# Substitutions in an antibody Fv designed against CpcT

The target was the chromophore lyase CpcT/CpeT of *Paulinella chromatophora*.

Target sequence (residues cited without a prefix): MSASLSQLVHQLSARFNNQQQAFDNPPLYAHIVVNCRPLVHLLPGSLLIEQSYAMDPLKPYRIRVLRAQTRDEKLIIFSYSLSDEQKYWGSVYEPERMLKIEEKDLQAIEGCNYIVRKKNSNFIGEVEPGCRCLVDRKGVTTYIVSKFELTNKGEMRTLDRGHNPVTHEQLWGSLGGVFEFNRTTDFSKEIPYDWIEEWKK

Starting Fv (heavy chain H:, light chain L:, each numbered sequentially): VH: QVQLVQSGSELKKPGASVKVSCKASGYTFTSYDMNWVRQAPGQGLEWMGWINPRTGDTTYAQGFTGRFVFSLDTSVSTAYLQISSLKAEDTAVYYCAREWFTGYEDFDYWGQGTLVTVSS VL: DIQLTQSPSFLSASVGDRVTITCRASQGIDYYLAWYQQKPGKAPKLLIYYASTLQSGVPSRFSGSGSGTEFTLTISSLQPEDFATYYCQQYNNWPTFGGGTKVEIK

All structures and effects on binding were computed predictions, and none was measured.

## 1. Design L:Y32D/L:L54Y

In the starting Fv, the first template, L:Tyr32 lay against Arg117 and L:Leu54 against His168. The two substitutions lowered predicted affinity. L:Asp32 formed a salt bridge with Arg117, and L:Tyr54 kept His168 while adding a backbone hydrogen bond to Arg161. Losses elsewhere may have outweighed these gains: H:Arg54 lost its salt bridge, and H:Phe101 left Arg157 and Val178.

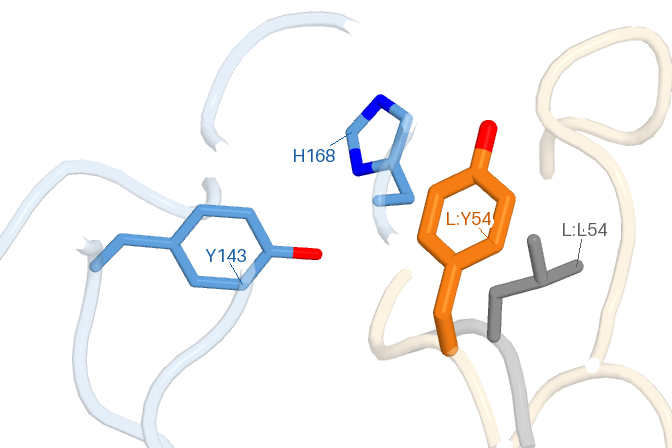
L:L54Y is shown with the old side chain in gray, the new one in orange, and target Tyr143 and His168 in blue. These views use one predicted model apiece and draw its polar contacts as dashes; the text goes by what most predictions agree on, which may be fewer bonds.

## 2. Design H:T102S/L:N93D

H:Thr102 grazed Asn122, Ile124 and Glu149, whereas L:Asn93 had no persistent target contact. Predicted affinity was higher, and this design became the template. H:Ser102 only brushed Glu149 and Arg157, and L:Asp93 found no stable partner, so the contacts did not explain the gain.

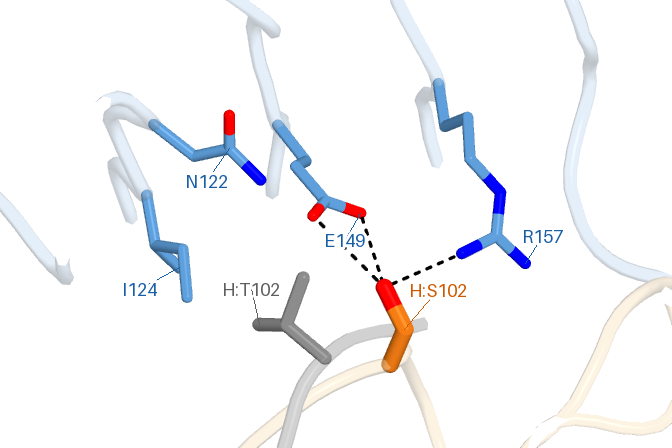
H:T102S is shown with Asn122, Ile124, Glu149 and Arg157.

## 3. Design H:S31T/L:D93N

H:Ser31 hydrogen-bonded to Glu180 and, through its backbone, to Arg157; the second substitution restored L:Asn93. The result was lower predicted affinity. H:Thr31 kept both bonds and added contact with Val178, while L:Asn93 remained unengaged. No lost contact accounted for the decline, which could have come from either substitution.

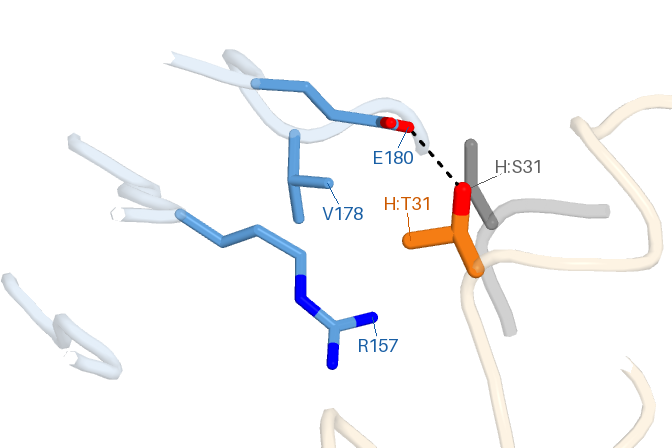
H:S31T is shown beside Arg157, Val178 and Glu180.

## 4. Design L:T53I/L:D93N

L:Thr53 rested against Cys131, and L:Asp93 had no steady partner. Predicted affinity was far lower than the template's. L:Ile53 met Val145 instead of Cys131. Losing a small polar side chain may have been costly, although this modest change in contacts hardly explained so large a drop, and the reversion may have contributed.

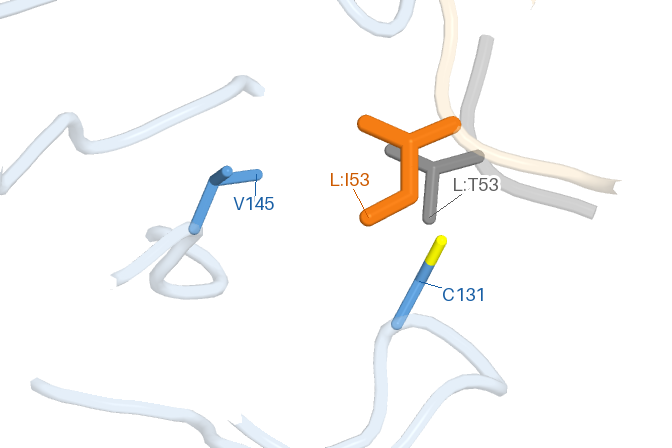
L:T53I is shown with Cys131 and Val145.

## 5. Design H:W100D/H:F101W/L:D93N

H:Trp100 touched Leu159, and H:Phe101 lay across Lys147, Phe148, Glu149 and Arg157. Replacing both, along with L:Asp93, gave far lower predicted affinity. The Fv could not be placed reliably on the target. Putting a charge beside hydrophobic Leu159 was a plausible cause, as was crowding by the larger ring of H:Trp101.

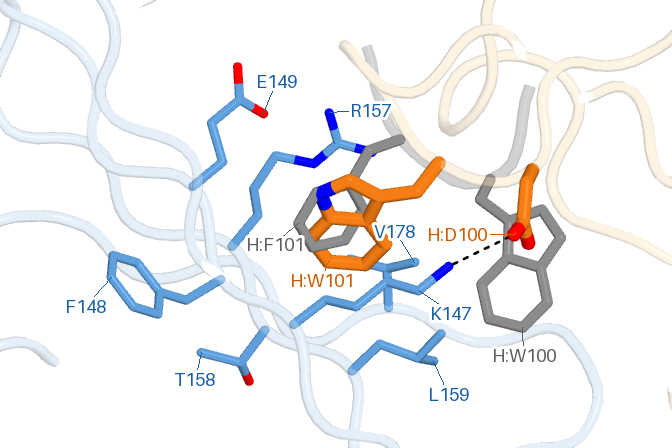
H:W100D/H:F101W is shown with Lys147, Glu149, Arg157, Leu159 and their neighbors.

## 6. Design L:Y50H/L:D93N

L:Tyr50 hydrogen-bonded to the backbone of Glu126 and Val127 and lay along Glu126, Glu128 and Pro129. With histidine there and L:Asn93 restored, predicted affinity was lower. L:His50 bonded to Glu126 and still touched Pro129, but both bonds to the target backbone were gone, probably because histidine lacks tyrosine's reach.

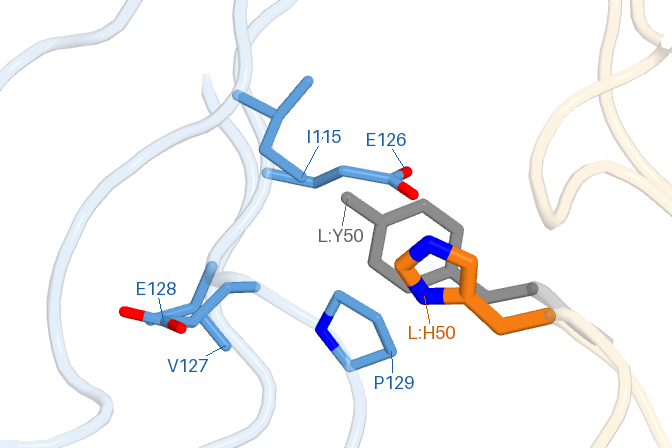
L:Y50H is shown with Ile115 and Glu126 through Pro129.

## 7. Design L:Y50W/L:D93N

The same tyrosine, lying along Glu126 through Pro129, became tryptophan, again with the reversion. This design also had lower predicted affinity than the template. L:Trp50 contacted Ile115, Glu126 and Pro129 and bonded to the backbone of Val127, but not that of Glu126. Tyrosine's hydroxyl may suit this site better than either replacement ring, although the shared L:D93N confounded both comparisons.

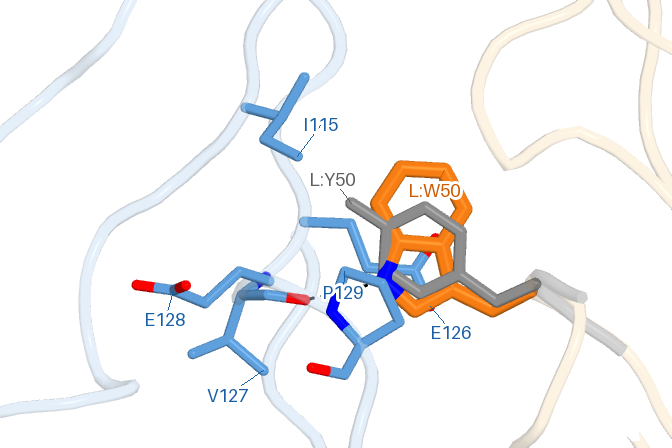
L:Y50W is shown with Ile115 and Glu126 through Pro129.

## 8. Design H:E99G/H:S102G/H:D106E/L:D93N

H:Glu99 and L:Asp93 lacked lasting target contacts, H:Ser102 brushed Glu149 and Arg157, and H:Asp106 grazed Lys147. Together, the substitutions gave higher predicted affinity and were carried forward as the template. The new residues made little contact themselves, but H:Trp100 reached Arg161 and H:Phe101 gained a backbone hydrogen bond to Lys147, while H:Ser31 lost its bond to Arg157. The glycines may have let the CDR-H3 loop seat its aromatic residues better.

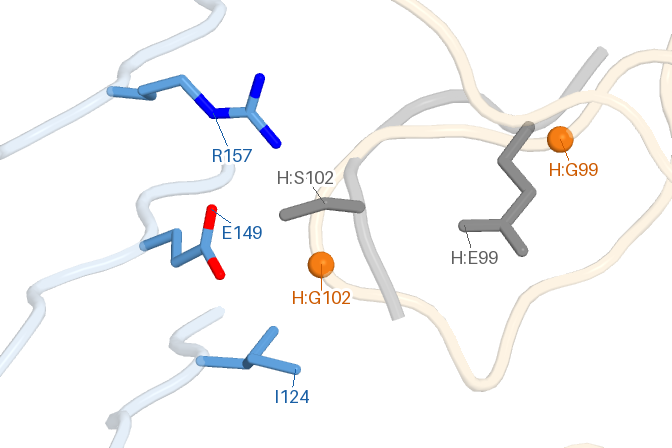
H:E99G/H:S102G is shown with Ile124, Glu149 and Arg157.

## 9. Design H:F101S/L:T53R

H:Phe101 now covered Lys147 through Glu149, Arg157 through Leu159, and Val178, while L:Thr53 touched Cys131. Predicted affinity was essentially unchanged, and the template was retained. In a shifted pose, H:Ser101 hydrogen-bonded to Glu149. L:Arg53 formed a salt bridge with Glu126, bonded to the Val127 backbone and touched Val145. These new interactions may have offset the loss of the ring.

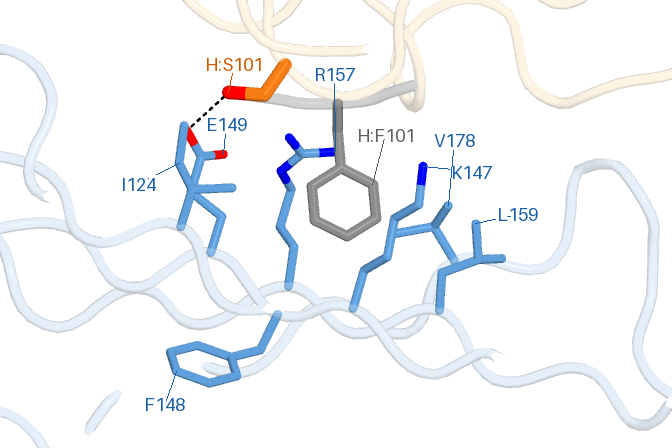
H:F101S is shown among target residues including Lys147, Glu149, Arg157 and Val178.

## 10. Design H:F101Y/H:E105Y

H:Phe101 occupied the same broad patch, and H:Glu105, salt-bridged in the starting Fv, had no steady contact in the template. Predicted affinity was higher with the two tyrosines, making this the new template.

The pose shifted. H:Tyr101 hydrogen-bonded to Asn122 and the Lys119 backbone and lay against Ile124 and Glu149, while H:Tyr105 covered Ile124 and Lys147. H:Trp100 took over most of the phenylalanine's former patch, and H:Arg54 exchanged Glu180 for Glu149 as its salt-bridge partner. Wider aromatic coverage of the target's strands probably helped, though neither substitution was tested alone.

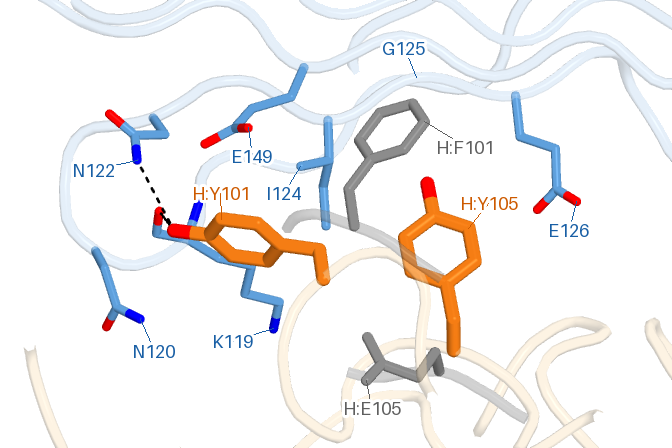
H:F101Y/H:E105Y is shown with Lys119, Asn122, Ile124, Glu149 and nearby residues.

## 11. Design H:W100F/L:Y31W/L:T53R

H:Trp100 contacted Lys147, Phe148, Arg157 through Leu159, and Val178; L:Tyr31 touched Pro129, and L:Thr53 touched Cys131. The substitutions left predicted affinity about the same and were not kept. H:Phe100 lost Thr158 and Leu159, whereas L:Trp31 added Lys74 and Ile115, and L:Arg53 added Tyr143, Val145 and a salt bridge with Glu126. The light-chain gains may have balanced the smaller heavy-chain ring.

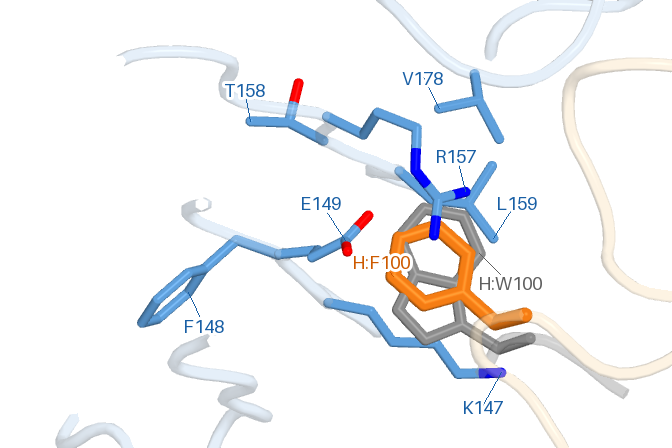
H:W100F is shown with Lys147 through Glu149, Arg157 through Leu159, and Val178.

## 12. Design H:W100F/H:Y105E/L:W94H

H:Trp100 filled the patch around Phe148 and Leu159, H:Tyr105 lay on Ile124 and Lys147, and L:Trp94 had no stable contact. No clear change in predicted affinity followed, so the template stood. H:Phe100 preserved most of tryptophan's contacts, and L:His94 stayed unengaged. H:Glu105 formed salt bridges with Arg117 and Lys147, perhaps compensating for the lost ring and for repulsion from nearby Glu126.

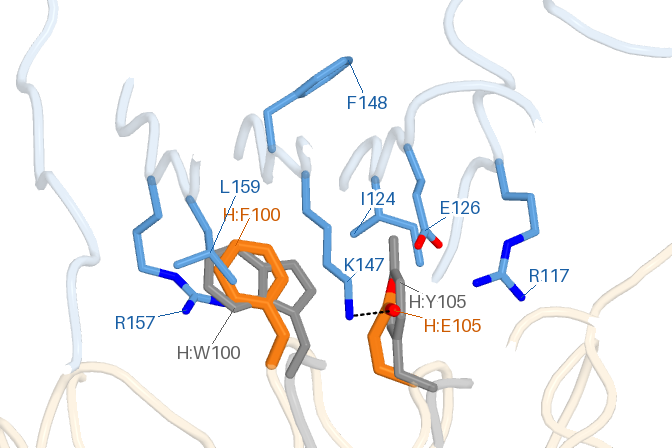
H:W100F/H:Y105E is shown among target residues including Arg117, Glu126, Lys147 and Leu159.

## 13. Design H:W100S/H:Y104W/L:Y91E

H:Trp100 held that same patch, H:Tyr104 leaned on Lys119, and both H:Tyr104 and L:Tyr91 made backbone hydrogen bonds to Arg117. Predicted affinity was far lower. No dependable binding geometry emerged from which to read new contacts. As in design 5, removing the ring at H:100 was a likely cause, but the accompanying substitutions could also have been responsible.

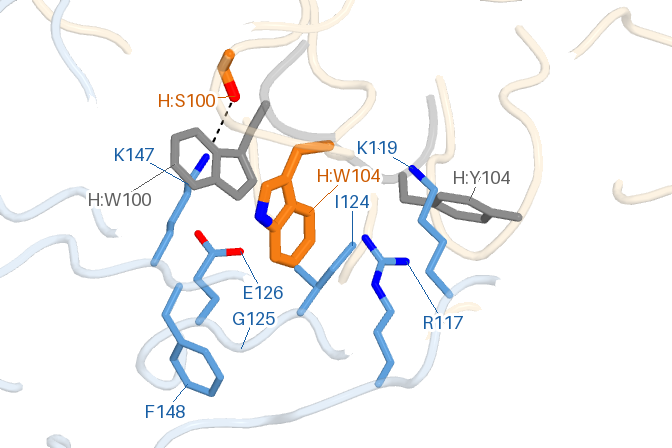
H:W100S/H:Y104W is shown with Arg117, Lys119, Lys147, Phe148 and their neighbors.

## 14. Design L:T53R/L:W94H

L:Thr53 sat against Cys131, and L:Trp94 lacked a steady partner. This pair had lower predicted affinity and was discarded. L:Arg53 paired with Glu126 and touched Val145, but the Cys131 contact disappeared, as did the bond from L:Tyr50 to the Val127 backbone. L:His94 made no lasting contact. Arginine may have disturbed its neighbor here, but each substitution had also appeared in a neutral combination, leaving the cause uncertain.

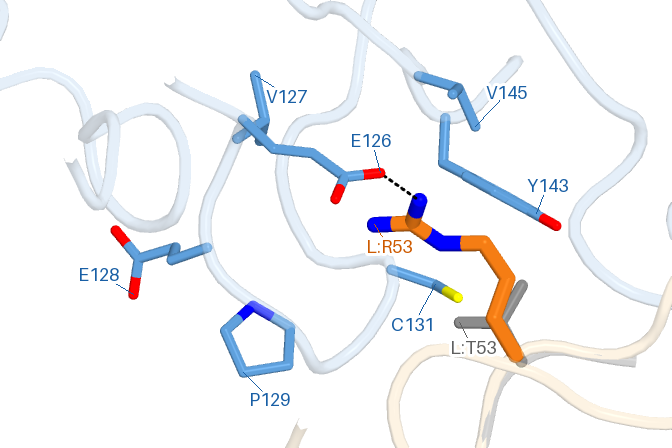
L:T53R is shown with Glu126 through Pro129, Cys131, Tyr143 and Val145.

## Final design and target preferences

Design 10 was the best overall, with far higher predicted affinity than the starting Fv. It carried H:E99G/H:F101Y/H:T102G/H:E105Y/H:D106E and the original light chain.

Final sequences: VH: QVQLVQSGSELKKPGASVKVSCKASGYTFTSYDMNWVRQAPGQGLEWMGWINPRTGDTTYAQGFTGRFVFSLDTSVSTAYLQISSLKAEDTAVYYCARGWYGGYYEFDYWGQGTLVTVSS VL: DIQLTQSPSFLSASVGDRVTITCRASQGIDYYLAWYQQKPGKAPKLLIYYASTLQSGVPSRFSGSGSGTEFTLTISSLQPEDFATYYCQQYNNWPTFGGGTKVEIK

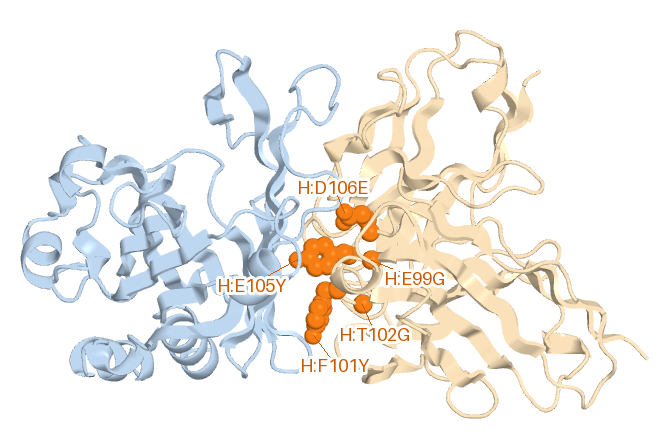
The final complex is shown with the target in pale blue, the Fv in pale orange, and side chains differing from the start as orange spheres.

The predictions favored an aromatic CDR-H3 spread over the target's strands, although every design combined substitutions and individual preferences were therefore inferred. H:100 appeared to need a ring against Phe148, Arg157 and Val178, with tryptophan or phenylalanine both accommodated. Tyrosines at H:101 and H:105 were favored together, covering Ile124 while H:Tyr101 added hydrogen bonds; glutamate at H:105 was tolerated in one combination. Glycines at H:99 and H:102, introduced with H:Glu106, probably helped through loop shape.

On the light chain, the predictions favored keeping L:Tyr50 along Glu126 through Pro129, the small L:Thr53 beside Cys131, and L:Tyr32 against Arg117. They disfavored designs with aspartate or serine at H:100, isoleucine at L:53, or histidine or tryptophan at L:50. Designs that added salt bridges from L:32, L:53 or H:105 never had higher predicted affinity, suggesting that this charged surface rewarded well-seated aromatic rings more than extra charge pairs.